Engineer: The target is an actinomycete FAS1-like dehydratase domain-containing protein: MIEALQEAVGWTGPPREDVIERRHLAFYLHAIGATGDEVPPTFTACFLDEPPSLPAAASYGSGWLNGGDRFEYHAPLRVGDVIVSRPRFTGVVEKNGSAGTFALLTFETEFRRPDGELVVRHIGRRIRK

The starting minibinder has 63 residues: MNKLTVPIAAIIENGPKVLDILLIYEDKMDPKKVFKEGMKETAKVLHEKGEWDFTFKAVLDVD

Folding the sequences together gives this model.
């Protein structure tokens, strides 16, 4: 029911603390044919839940589809950095498509240094149907 | 035949660098796997094009 999703806007998930570990980065870089220790632009995706962990989603549909991802780059990210993040459910709209009714959900996750400096903002759009 | 298509859009704007990604996959693919592999493939494609400069560079006048 869309009302349960609408009422859940403002939900925040548990905070995470993650380290850009040299070993993890090296494995990732090797897998994509890169060398050095430059952090790839989409690396913070490793620290996102997929599918989203929103409990209210269980009340609407049964599956998840991708609806897009945006990454905003505010400060550099380097191997060894500690980043903290917390997903937020910021909006939902119900839509009608050719295959029936679905919900388009928006999640925002800010990746920050422990001192609070914003490094990356992720905006994920996901379809529930 | 299963395909993972990674349309990459770089948006030029007056603020921070932005990367917009739409992962396109067939209905029967696992969303978690598509996301994980799609984001790696995006990084790979950008690397091959010499476009990994989405990390914030403090190149000019940082030193």
């Amino acid at each position: 029911m869309i009302e349960a999703l609408q009422e859940a806007v403002g939900w925040t998930g548990p905070p995470r603390e993650d380290v850009i570990e040299r070993r993890h980065l090296a494995f990732y870089l090797h897998a994509i044919g890169a060398t050095g220790d430059e952090v790839p632009p989409t690396f913070t995706a490793c620290f996102l839940d997929e599918p989203p962990s929103l409990p209210a989603a269980a009340s609407y549909g049964s599956g998840w589809l991708n609806g897009g991802d945006r990454f905003e780059y505010h400060a550099p990210l380097r191997v060894g950095d500690v980043i903290v993040s917390r997903p937020r459910f910021t909006g939902v709209v119900e839509k009608n498509g050719s295959a029936g009714t679905f919900a388009l959900l928006t999640f925002e996750t800010e990746f920050r240094r422990p001192d609070g400096e914003l490094v990356v903002r992720h905006i994920g759009r996901r379809i529930r149907k | 035949m299963n395909k993972l298509t990674v349309p990459i859009a770089a948006i030029i704007e007056n603020g921070p660098k932005v990367l917009d990604i739409l992962l396109i996959y067939e209905d029967k693919m696992d969303p978690k796997k598509v996301f994980k592999e799609g984001m790696k493939e995006t990084a790979k494609v950008l690397h091959e094009k010499g476009e990994w400069d989405f990390t914030f560079k403090a190149v000019l006048d940082v030193d």

Where do they meet?

Analyst: The binder's second strand pairs with target Asp69, Phe71 and Tyr73, while its first helix lies against target Tyr28, Ile32, Thr42 and Ala45. All structures and binding effects here are computed, not measured.

Engineer: What about glutamate in place of binder Asp27 and serine in place of Ala58? Neither original touches the target steadily.

Analyst: The pair is computed to be favorable and becomes the current lead. Glu27 reaches from its loop to target Leu65, probably through its extra length, while Ser58 makes no steady contact. Binder Glu13 also gains a salt bridge to target Arg70.

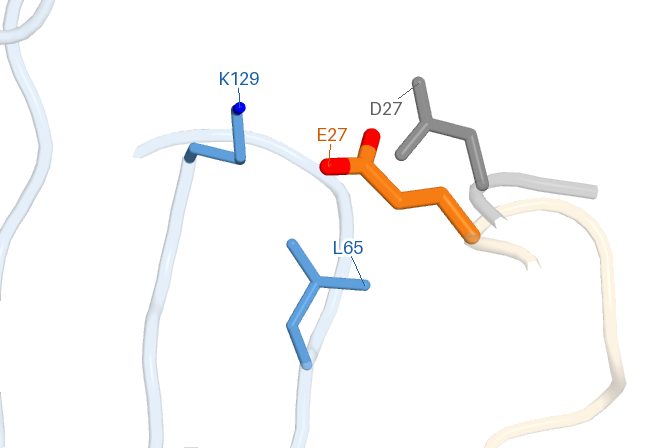
Glutamate in place of Asp27 near target Leu65 and Lys129, with old side chain gray, new orange and target residues blue. Throughout, dashed lines are the polar contacts of just the one model drawn; only those that persist from model to model count as bonds in the text.

Engineer: On that lead, valine in place of Ile21 and arginine in place of Lys36? Ile21 pairs with target Asp69 and packs against Phe71; Lys36 has no steady partner.

Analyst: This is predicted to weaken binding, so the lead stays. The shorter valine keeps the backbone bond but loses Phe71, Arg36 only grazes the target, and the Glu13 bridge disappears. Either mutation could be responsible.

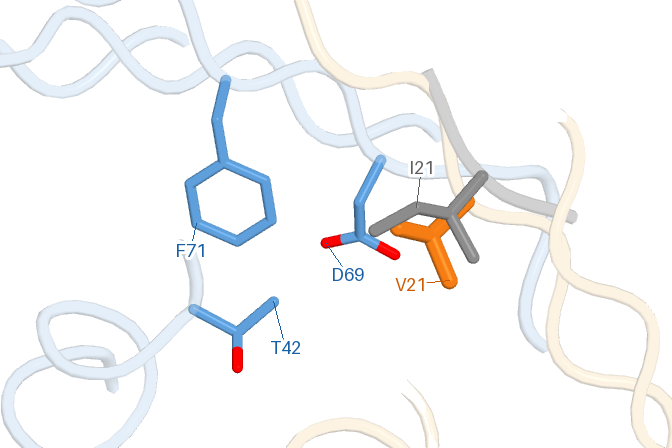
Valine in place of Ile21, with target Thr42, Asp69 and Phe71.

Engineer: Leucine in place of Lys40, which lies on target Tyr28 and Ile32, and glutamate in place of Lys57, which touches target Pro76?

Analyst: Together they are expected to reduce affinity sharply. No reliable complex emerges, so contacts cannot explain why.

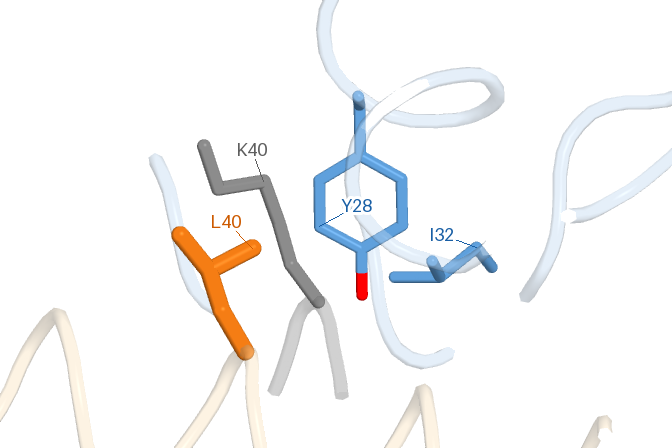
Leucine in place of Lys40, with target Tyr28 and Ile32.

Engineer: Asparagine in place of Leu19, valine in place of Ile21 and glutamate in place of Lys32? The originals contact target Phe71 and Tyr73, Asp69 and Phe71, and Glu50, respectively.

Analyst: That is predicted to be severely damaging. Both strand positions lose their contacts, and Glu32 scarcely reaches Glu50. A polar group beside aromatic rings and two neighboring acids are both plausible causes.

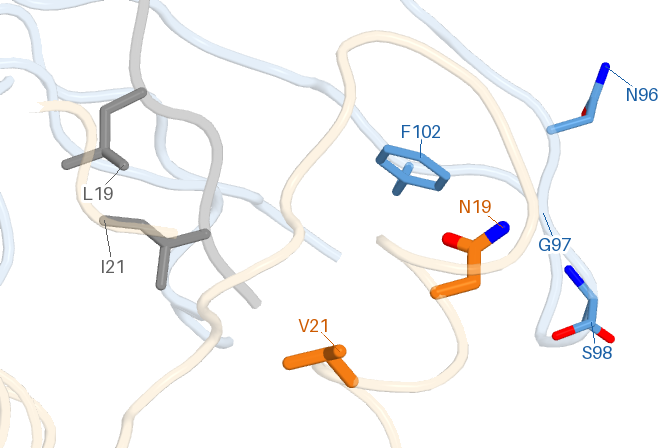
Asparagine in place of Leu19 and valine in place of Ile21, with the old binder laid onto the new pose, near target Asn96, Gly97, Ser98 and Phe102.

Engineer: Lysine in place of Ile21, beside target Phe71, and tyrosine in place of Ala43, which brushes target Tyr28, Ile32, Pro40 and Thr42?

Analyst: The mutant is computed to be highly unfavorable, and its placement is uncertain. It may bury a charge or crowd the helix.

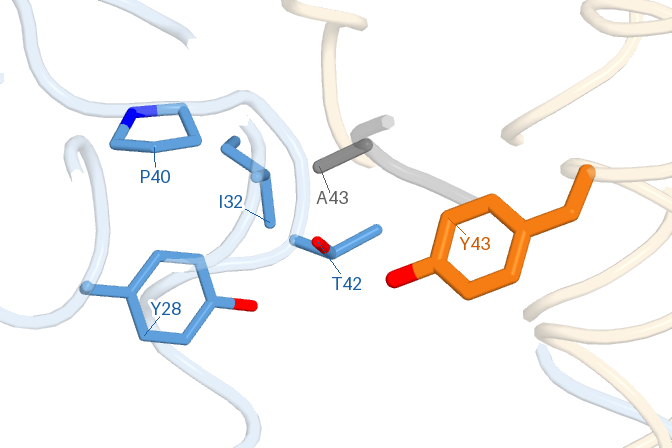
Tyrosine in place of Ala43, laid onto the earlier pose, with target Tyr28, Ile32, Pro40 and Thr42.

Engineer: Isoleucine in place of Leu19, leucine in place of Phe35 and valine in place of Ala43? Leu19 meets the target's strand aromatics, Phe35 covers target Ala45, Leu48, Glu50 and Asp69, and Ala43 touches only lightly.

Analyst: Binding is predicted to weaken greatly, with no dependable pose. All three remain hydrophobic, so shape may matter as much as greasiness.

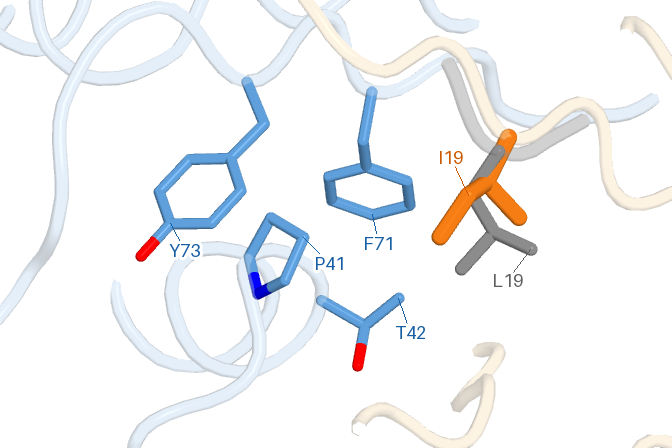
Isoleucine in place of Leu19, with target Pro41, Thr42, Phe71 and Tyr73.

Engineer: Lysine in place of Glu13, the partner of target Arg70, and tyrosine in place of Met39, which nestles among target Thr42, Ala45, Asp69 and Phe71?

Analyst: Expect a large reduction in affinity. Tyr39 adds hydrogen bonds to target Asn66, Asp69 and Arg126, but the salt bridge goes, and binder Ile21 leaves Phe71. Charge reversal or the bulky ring may outweigh the new bonds.

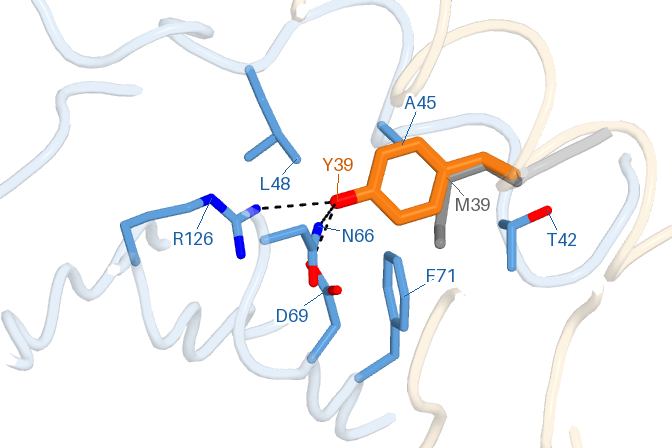
Tyrosine in place of Met39, with target Thr42, Ala45, Leu48, Asn66, Asp69, Phe71 and Arg126.

Engineer: Threonine in place of both Leu23 and Met39, and leucine in place of His47? Leu23 skims target Asn66, Met39 fills that same pocket, and His47 rests on target Ala34.

Analyst: These are predicted to be very damaging, leaving no credible docking. Threonine may be too short for the pocket, though it isn't tried alone.

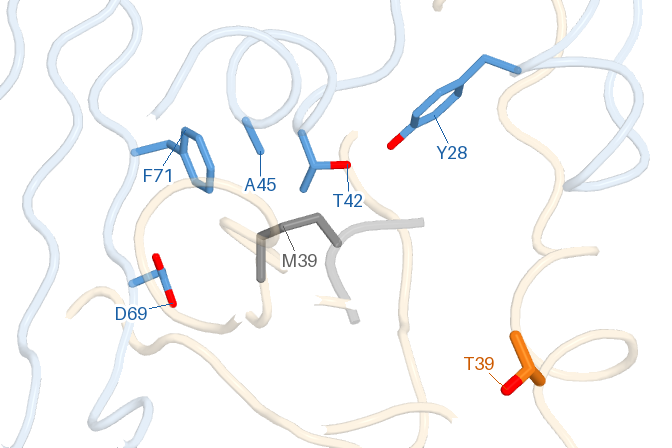
Threonine in place of Met39, laid onto the earlier pose, with target Tyr28, Thr42, Ala45, Asp69 and Phe71.

Engineer: Leucine in place of Lys40, histidine in place of Phe56 and threonine in place of Lys57? The originals touch target Tyr28 and Ile32, Tyr73, and Pro76, respectively.

Analyst: The combination is computed to be unfavorable. Leu40 keeps its partners and adds target Ala31, but positions 56 and 57 let go, as does Glu13. Those losses may explain the decline.

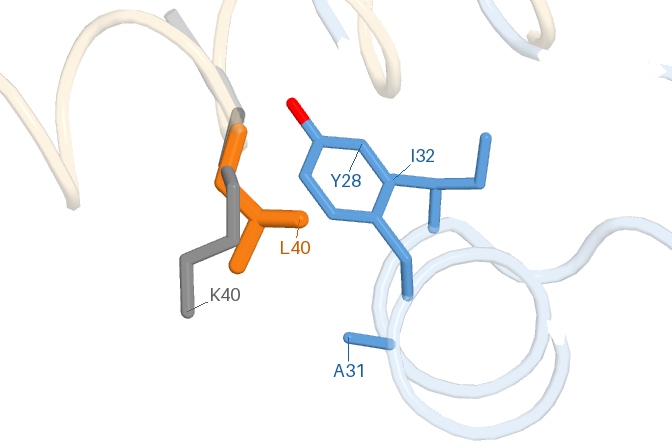
Leucine in place of Lys40, with target Tyr28, Ala31 and Ile32.

Engineer: Tyrosine in place of Ile21, next to target Phe71, and isoleucine in place of Tyr25, which packs on target Leu65 and Asn66 and hydrogen-bonds to the latter's backbone?

Analyst: Predicted binding weakens drastically, and no trustworthy pose remains. Isoleucine has no side-chain donor for that bond, and a ring at 21 may not fit.

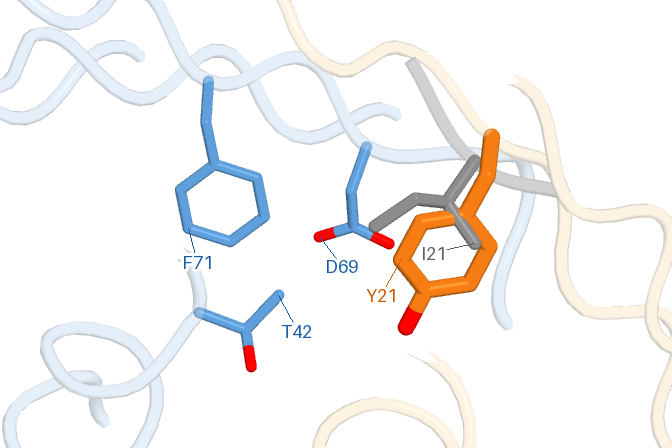
Tyrosine in place of Ile21, with target Thr42, Asp69 and Phe71.

Engineer: Leucine in place of Lys40, on the target's Tyr28 helix, with tyrosine in place of Phe56, against target Tyr73?

Analyst: This is computed to be strongly unfavorable, without a settled complex. Leu40 docked in an earlier mutant, which casts suspicion on the added hydroxyl but proves nothing.

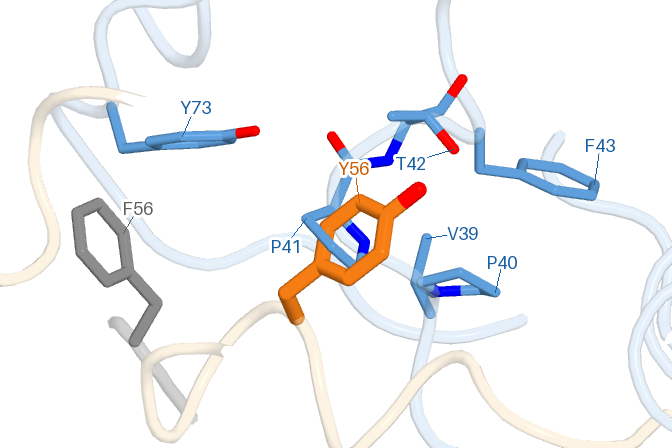
Tyrosine in place of Phe56, laid onto the earlier pose, with target Val39 through Phe43 and Tyr73.

Engineer: Asparagine in place of Leu19, against target Phe71 and Tyr73, and arginine in place of Phe54, against target Pro41?

Analyst: Affinity is expected to fall steeply, and the binder finds no convincing position. Both mutations put polar groups on largely nonpolar surfaces, a likely cost.

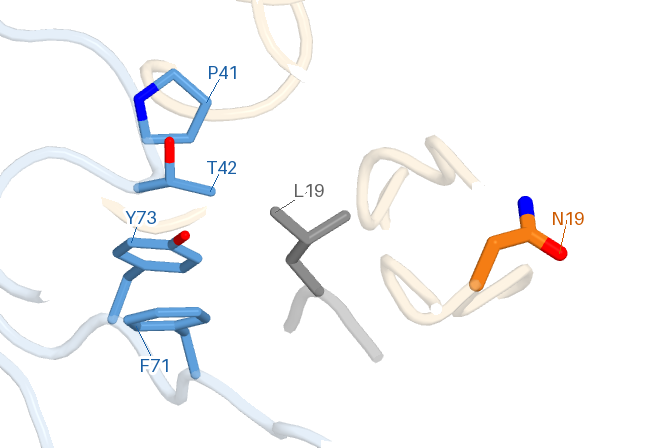
Asparagine in place of Leu19, laid onto the earlier pose, with target Pro41, Thr42, Phe71 and Tyr73.

Engineer: Tyrosine in place of Ile21, isoleucine in place of Met39 and leucine in place of Phe54? The first two share target Asp69 and Phe71; the third covers target Pro41.

Analyst: The trio is predicted to be badly damaging. With no reliable pose, I can only suspect that reshaping both residues around Phe71 spoils the fit.

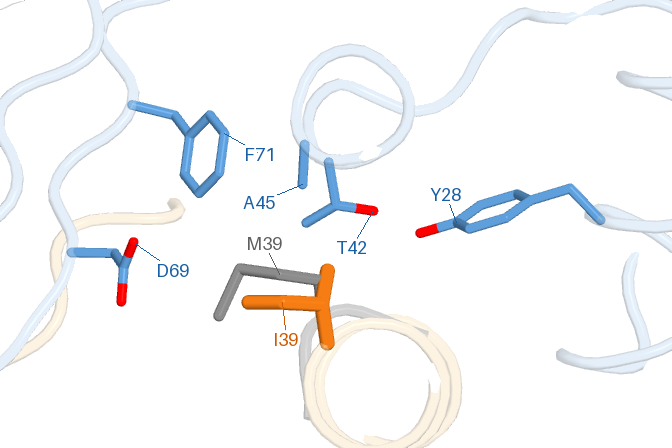
Isoleucine in place of Met39, with target Tyr28, Thr42, Ala45, Asp69 and Phe71.

Engineer: Isoleucine in place of Val18, and phenylalanine in place of both Pro31 and Trp52? Val18 touches target Arg70, Pro31 target Trp64, and Trp52 target Leu29, Ile32, Ala34, Pro40 and Pro41.

Analyst: They are predicted to weaken binding substantially. Ile18 keeps Arg70 and Phe31 spreads onto more target surface, but the smaller Phe52 loses Leu29 and Ala34 while gaining Glu38. Binder Leu19 also leaves Tyr73, and the Glu13 bridge breaks, so the new packing may displace better contacts.

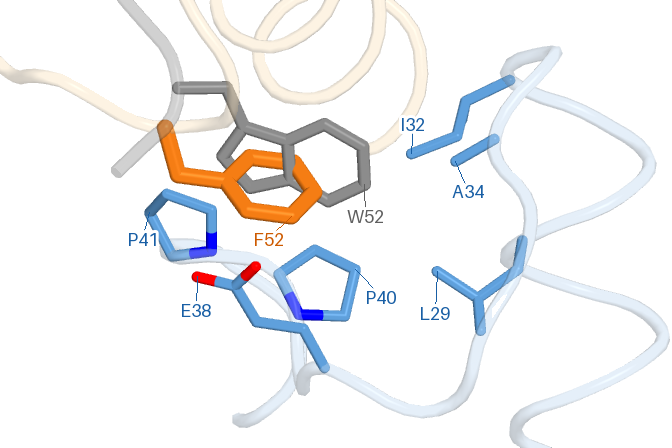
Phenylalanine in place of Trp52, with target Leu29, Ile32, Ala34, Glu38, Pro40 and Pro41.

Engineer: Alanine in place of Lys17, leucine in place of Lys57 and tyrosine in place of Leu60? Lys17 pairs with target Tyr73, Lys57 touches target Pro76, and Leu60 has no steady contact.

Analyst: The result is computed to be markedly unfavorable. The complex is too uncertain to reveal a cause.

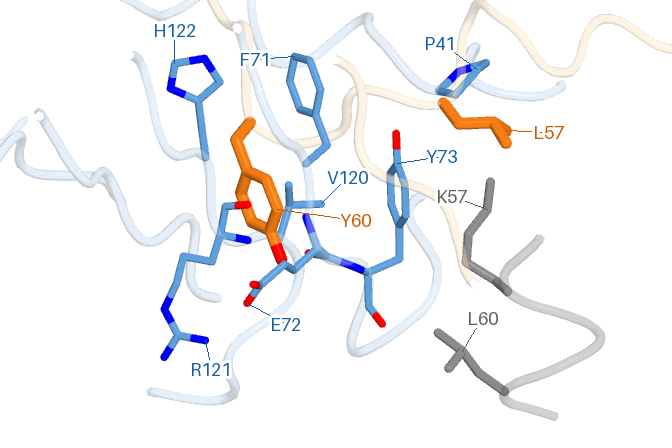
Leucine in place of Lys57 and tyrosine in place of Leu60, laid onto the earlier pose, with target Pro41, Phe71 through Tyr73 and Val120 through His122.

Engineer: Isoleucine in place of Pro16, valine in place of Ile21 and leucine in place of Lys40? Pro16 has no steady contact in the lead, Ile21 meets target Asp69 and Phe71, and Lys40 target Tyr28 and Ile32.

Analyst: This mutant is expected to enhance affinity and becomes the current lead. Ile16 packs against target His74, Leu40 adds target Ala31, and Val21 keeps only its backbone bond. Binder Leu23 gains a backbone hydrogen bond to target Asn66. Replacing proline may help the strand pair, but no mutation is isolated.

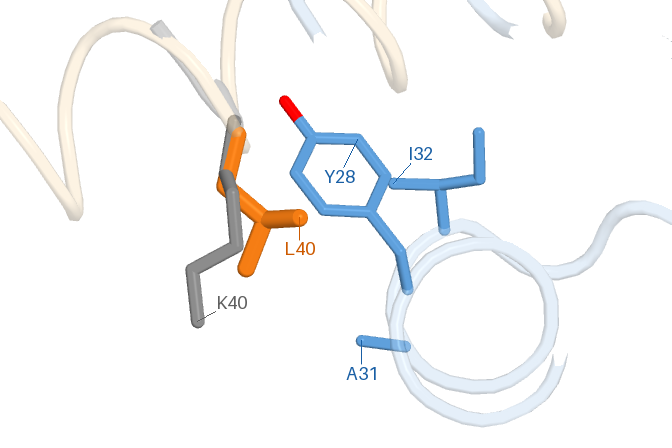
Leucine in place of Lys40, with target Tyr28, Ala31 and Ile32.

Engineer: Which design is best overall?

Analyst: That one, carrying Ile16, Val21, Glu27, Leu40 and Ser58. It is predicted to bind far more strongly than the start, with a confidently modelled interface: MNKLTVPIAAIIENGIKVLDVLLIYEEKMDPKKVFKEGMLETAKVLHEKGEWDFTFKSVLDVD

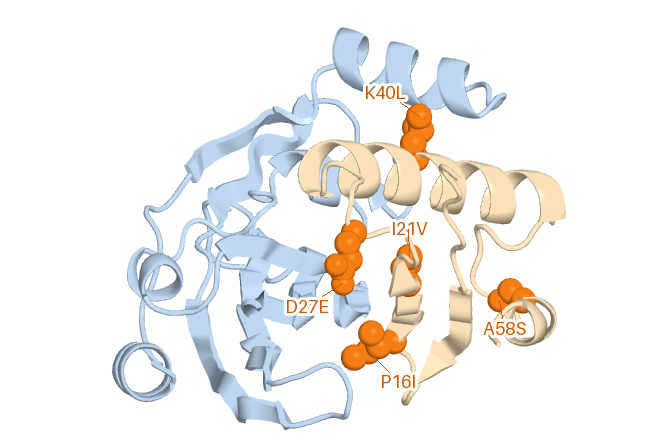
The final complex, with target pale blue, binder pale orange and side chains differing from the start as orange spheres.

Engineer: What does this target want?

Analyst: The predictions favor backbone pairing from binder positions 17, 19 and 21 to target Tyr73, Phe71 and Asp69, with leucine at 19, a modest branched hydrophobe at 21 and isoleucine at 16. Acids at binder 13 and 20 meet target Arg70, Glu27 bridges to target Lys129, and Tyr25 bonds to target Asn66.

In the binder's helix, they favor Phe35 over target Leu48, flexible Met39 beside target Phe71, small Ala43, and Leu40 against the target's Tyr28 helix. Binder Trp52 and Phe54 supply rings to cover target Pro41.

They disfavor mutants with polar residues at binder 19, charge or bulk at 21, reversed charges at 13 or 32, or replacements for Met39 or the interface aromatics. Since mutations always come in groups, these preferences are inferences: Val21 and Leu40 appear in both weaker predicted binders and the best.